# Editing a minibinder against a DUF222 domain-containing protein

The binder covered a helical surface of its target, a DUF222 domain-containing protein from Actinomycetes, where a largely hydrophobic patch adjoins a strongly charged one. All structures and binding outcomes here are computed predictions, not measurements.

Target: MTEAIDLALADKTQETPAIEALVGVALTGTDRAFIERCCLKAGSSTSSGAKLLGIAGLCLGHTARRFGRLSPEAIRLARSLAARARLDPSDVSTNAIDGHDDITWILRRARAKWRRGRR

Starting binder, 66 residues: MTTLERIEAKERELAREVEREFEERGIFSEEEQARIRKLLRRFFRVVKEFPGLLKYAYAPLDVILN

The predicted pose of the binder on its target:
């Protein structure tokens, strides 16, 4: 997984394969910390294009939904990417806005469910 | 069938499944139903941009509904 991100950072023609791999890991991976590291790597690099940055934020939303939590660092990145996308969608794609919206809703829901008990 | 047509057909199929789950289980509030529909729509918008993701269409269904 991290190899696909590394290839995209070195070669822009590899960005779509990296996007597809990252989404696959975020939807099917069993290790939340690893998924977060992949998203942080893609979402924190100045070499990542706008689509990969937006997808990294979106995948943090998938991660929050699947695991009911995110690290503070991941939340801060998701918030930052969403803010950049609002300011300039050619800098970070609007997928990051959707990801942060998902995080906010899911973490609020997870806290409310915790108070009422899980399904 | 074109790739776009396959993606749209899958979206309609999953949307019907989601609506059946809402009716059959009866445990989803209106807010939850609205959020789940939005998540499905967002997922398929991404699939239209990156068609290689269609193979994950059923993977998130359990997460979306639970």

Initially, the binder's second helix set R35, R42 and R45 against the target's acidic D98, D101 and D102. Binder loop residues F50, L53 and Y56 covered target I19, V23, L27 and their neighbors. Each step was compared with the parent, the best design up to that point.

## Step 1: Y56L

The predicted affinity of the Y56L variant came out about even with the parent's. In the binder's loop, tyrosine had covered target G24, L27 and T28; leucine met V23 and G24 as the binder repositioned. A smaller hydrophobic side chain apparently served comparably.

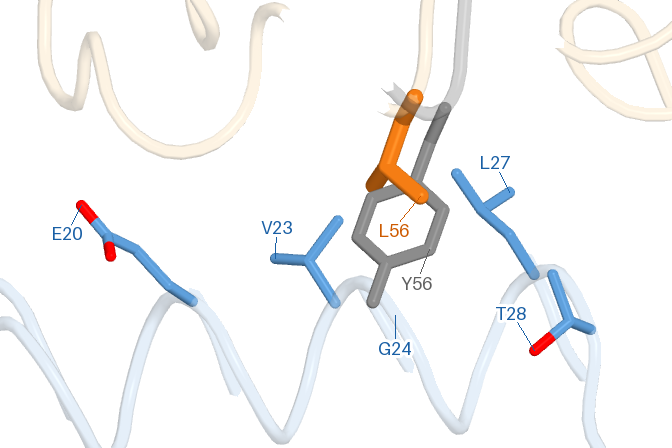
Y56L beside target E20, V23, G24, L27 and T28, with the old side chain gray, the new one orange and target residues blue. The close-ups each come from a single predicted structure, whose polar contacts are dashed; the text follows the consensus of the predictions, so the two can differ.

## Step 2: F50M

The F50M variant was predicted to bind less avidly than the parent. The loop phenylalanine had rested against target I19, K51 and I55, whereas methionine kept only I19. A broad, rigid ring probably filled this hydrophobic patch better than a flexible chain.

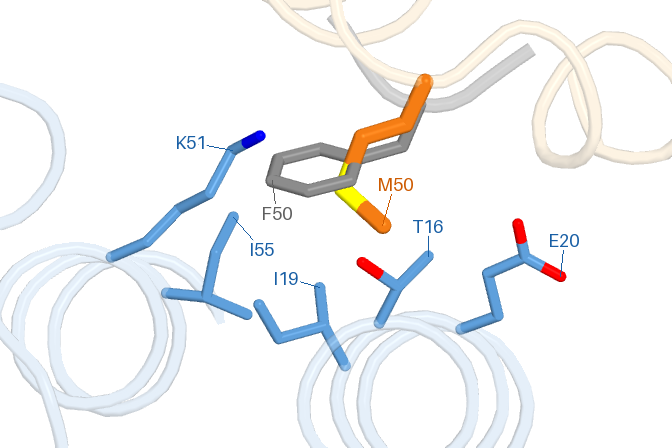
F50M with target T16, I19, E20, K51 and I55.

## Step 3: R35M+Y56K+V63E

Swapping in R35M+Y56K+V63E left a much weaker predicted binder, in a different pose. M35 still lay against target W105 but could not pair with D101 and D102. K56 merely grazed target P17 and E20, and E63, in the third helix, lost valine's contact with target R65 and R66. Removing salt bridges and charging hydrophobic positions could each have hurt.

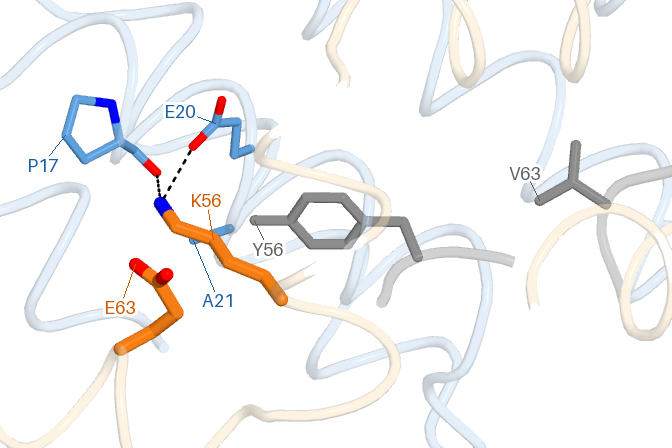
Y56K and V63E near target P17, E20 and A21, with the old binder laid onto the new pose.

## Step 4: E17L+L65W

The binder with E17L+L65W was a stronger predicted hit and became the parent. Position 17, in the first helix, stayed clear of the target, and W65, in the third, only brushed target G117. Elsewhere, binder F43 reached target L27 and binder E49 hydrogen-bonded to N95. The edited residues' own contacts did not explain the gain.

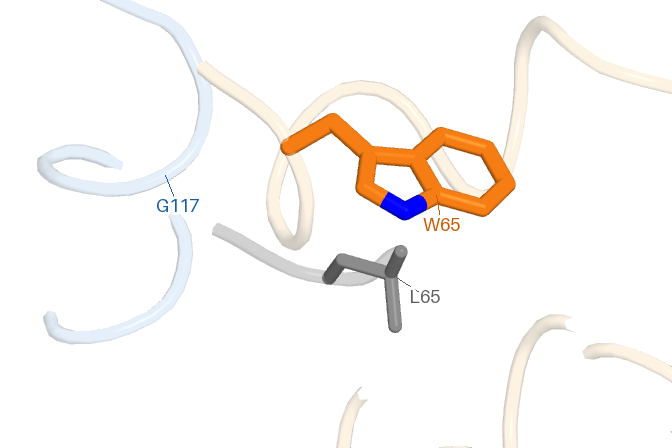
L65W near target G117, with the old binder laid onto the new pose.

## Step 5: R45A+N66S

The modelled effect of R45A+N66S on binding was negative. Alanine removed the salt bridge to target D98, while serine at the binder's C-terminus lost asparagine's contact with target R118 and its backbone hydrogen bond to R119. The binder also moved, and either loss could have been responsible.

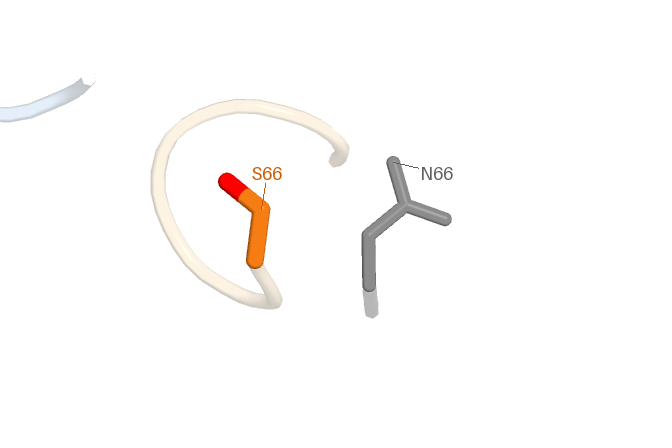
N66S, with the old binder laid onto the new pose and no target residue close enough to draw.

## Step 6: P60F

The P60F variant came out ahead in predicted affinity and was carried forward. Proline in the third helix had touched target L27; phenylalanine kept that contact and extended to H62. The larger ring plausibly buried more surface. Binder K38 and E49 also gained salt bridges, to target D101 and K51 respectively.

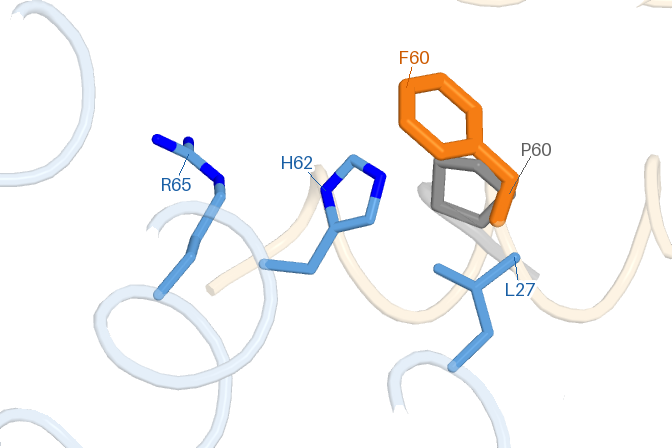
P60F with target L27, H62 and R65.

## Step 7: E31R+W65L

The E31R+W65L variant was expected to bind more avidly and became the parent. In the second helix, E31 had skimmed target W105 and R108, and arginine skimmed only W105. Position 65 returned to leucine, with neither side chain engaging the target. These contacts offered no clear explanation.

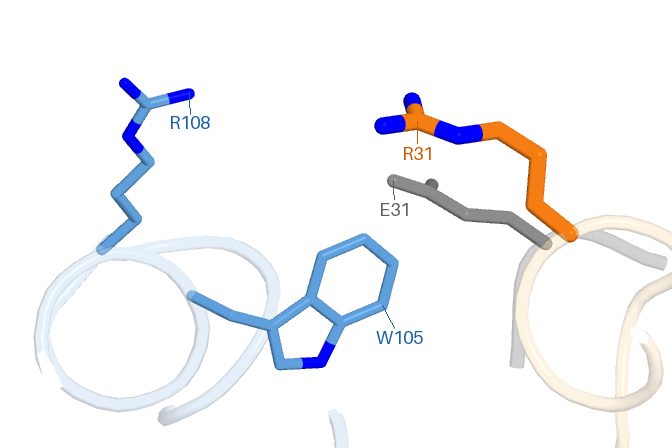
E31R with target W105 and R108.

## Step 8: E32F+E49L

Swapping in E32F+E49L produced a far weaker binder in the prediction. Both edits lay in the second helix. Position 32 had no persistent contact before or after, while L49 lost glutamate's packing and salt bridge with target K51. That loss, or leaving hydrophobic side chains exposed, may have contributed.

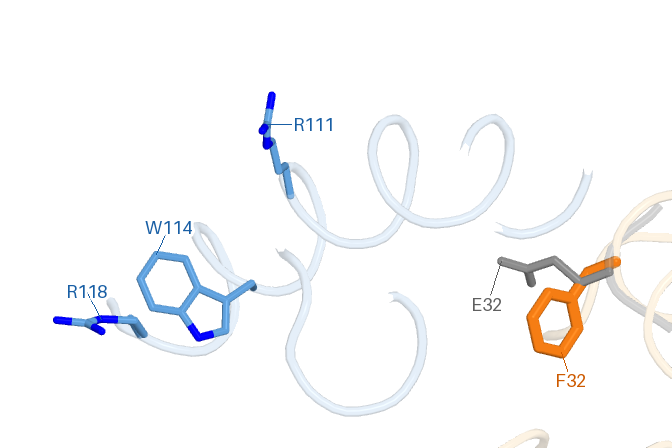
E32F with target R111, W114 and R118.

## Step 9: R35N+R42F+R45K

With R35N+R42F+R45K, the binder was a much weaker predicted hit. N35 stayed against target W105 and hydrogen-bonded to R65, but lost the bridges to D101 and D102. F42 touched target D98 without arginine's backbone hydrogen bond or its bridge to D102. K45 gave up target N95 and D98, only brushing T94. Losing so much charge pairing together probably mattered.

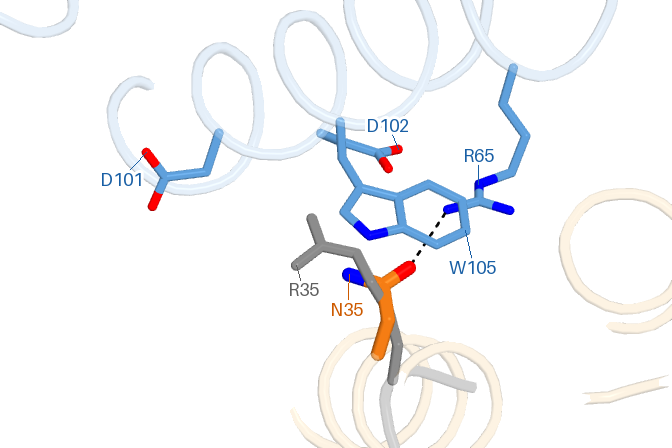
R35N with target R65, D101, D102 and W105.

## Step 10: L54M

The computed effect of L54M on binding was roughly neutral. Neither side chain at this loop position engaged the target, consistent with a conservative exchange making little difference.

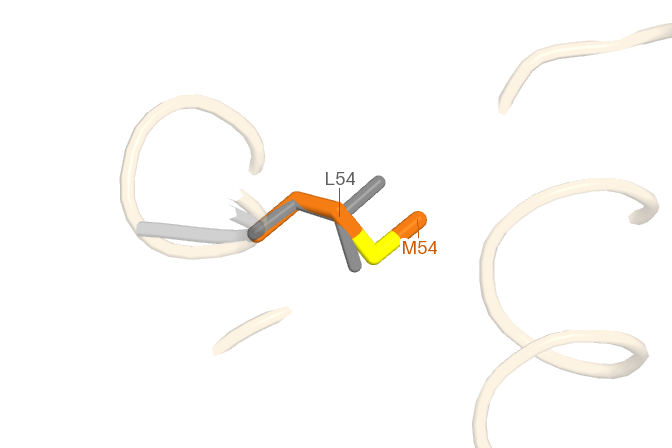
L54M, with no target residue close enough to draw.

## Step 11: E49D

The predicted affinity of E49D came out about level with the parent's. The shorter aspartate lost contact with target K51, and binder R45 lost its bridge to target D98. Both pairings thus looked dispensable, making the lost K51 bridge alone an unlikely explanation for step 8.

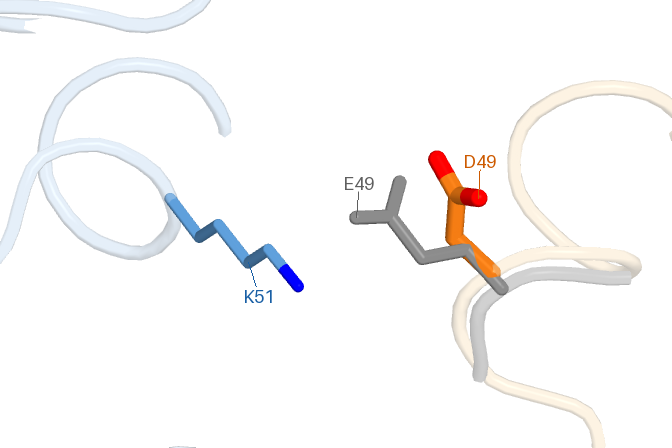
E49D with target K51.

## Step 12: I27A+E32Q+R42Y

The I27A+E32Q+R42Y variant was predicted to bind far less avidly. Binder position 27, in a loop, stayed off the target, and Q32 made only glancing contact with target W105 and R109. Y42 still lay against target D98 but lost arginine's hydrogen bond there and its bridge to D102. This was the most visible loss, though trimming I27 might also have loosened the binder's fold.

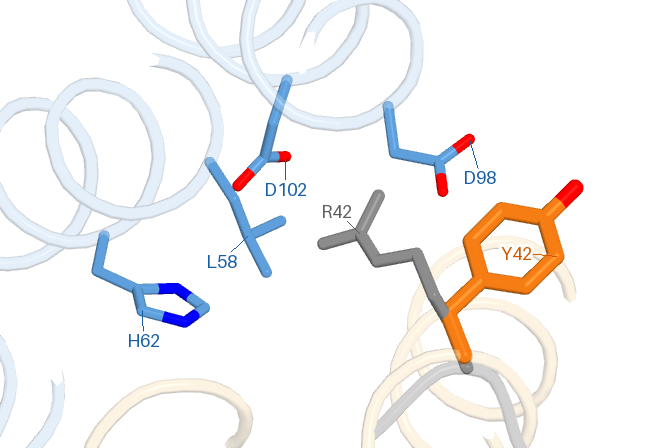
R42Y with target L58, H62, D98 and D102.

## Step 13: F50N+I64R

Swapping in F50N+I64R made the binder far weaker in the model. Asparagine gave up the ring's packing against target I19 and K51, scarcely reaching T16 and I19. In the third helix, I64 had grazed target R65; arginine bonded to H62, D102 and the R65 backbone, but brought like charges together. Given step 2, losing F50 was a likely contributor.

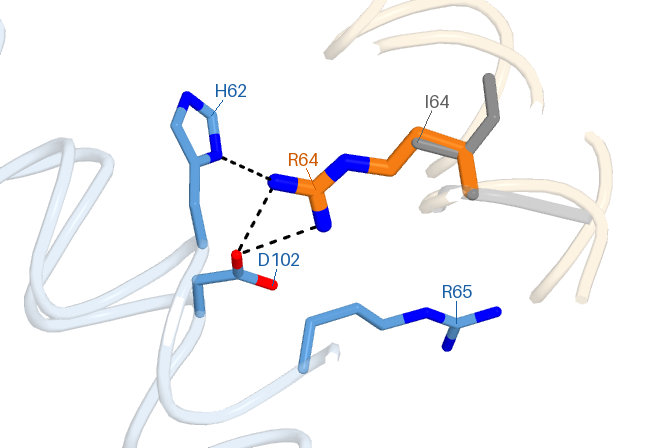
I64R with target H62, R65 and D102.

## Step 14: R31N+R42Y

The binder with R31N+R42Y was a comparable predicted hit to the parent. Position 31 still brushed target W105. Y42 again kept contact with target D98 while losing arginine's polar bonds, and binder L39 gained contact with D102. Unless R31N compensated, this pointed to I27A or E32Q, alone or in combination with other edits, as the problem in step 12.

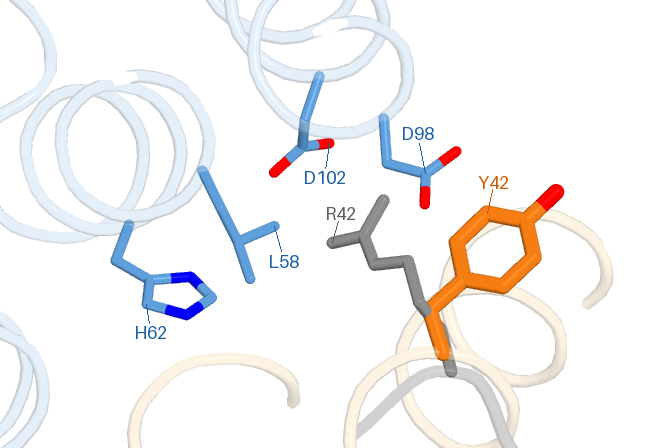
R42Y alongside target L58, H62, D98 and D102.

## Step 15: K38R+R45Q+L53A

The predicted effect of K38R+R45Q+L53A on binding was positive, and the variant became the parent. In the second helix, K38 had only grazed target D101, whereas arginine bridged both D98 and D101. Q45 let go of target N95 and D98, and A53 largely withdrew from E20 and V23. Binder R42 gained target L58 and T94. Arginine's broad charged tip at 38 may have offset the losses, but no edit was tested alone.

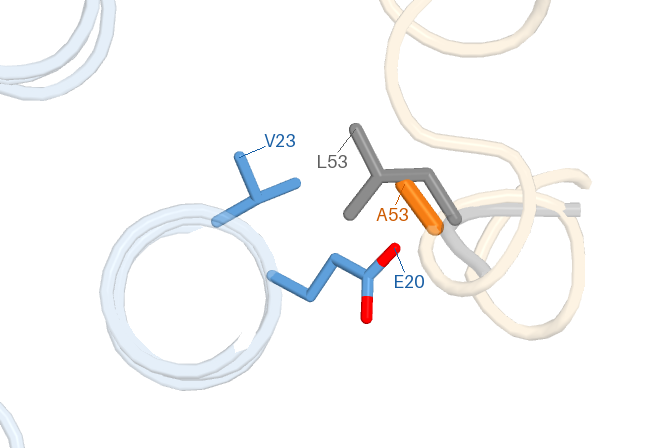
L53A with target E20 and V23.

## Step 16: P51V+A53L

The P51V+A53L variant came out far behind in predicted affinity. Binder P51 and A53 had lightly touched target E20, with A53 also near V23. The variant could not be placed reliably, so its contacts were unknown. Because earlier parents had accommodated L53, losing proline's constraint on the loop was the likelier cause, though unproven.

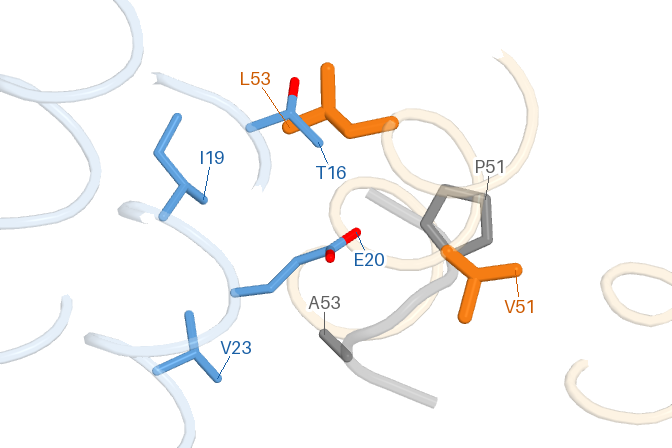
A53L and P51V near target T16, I19, E20 and V23, with the variant laid onto the earlier design's pose.

## The best design

The step 15 design was the best overall, carrying E17L+E31R+K38R+R45Q+L53A+P60F. It was predicted to bind far better than the starting binder, with a confidently modelled interface.

Final binder: MTTLERIEAKERELARLVEREFEERGIFSEREQARIRRLLRRFFQVVKEFPGALKYAYAFLDVILN

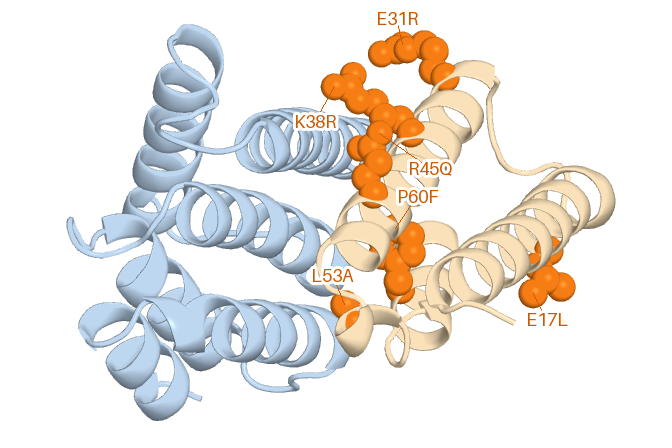
The final complex, with the target pale blue, the binder pale orange and side chains that differ from the start as orange spheres.

## What this target wants

The predictions favored aromatic rings at binder position 50, against target T16, I19, E20 and K51, and at position 60, against target L27 and H62. Single edits supported phenylalanine at both. Binder V46, Y56 and V63 supplied further packing, with leucine tolerated at 56.

They also favored positive charge along the second helix, facing the target's aspartates, although that evidence came from combined edits. In the final model, binder R38 paired with target D98 and D101, R42 bonded to T94, N95 and D98, and R31, E32 and R35 lay against W105. Individual salt bridges from binder positions 42, 45 and 49 appeared expendable in some settings.

The predictions argued against replacing binder F50, removing several second-helix arginines together, or charging positions 56 and 63. Replacing binder I27, E32 or P51 also called for caution, although each was changed only alongside other edits.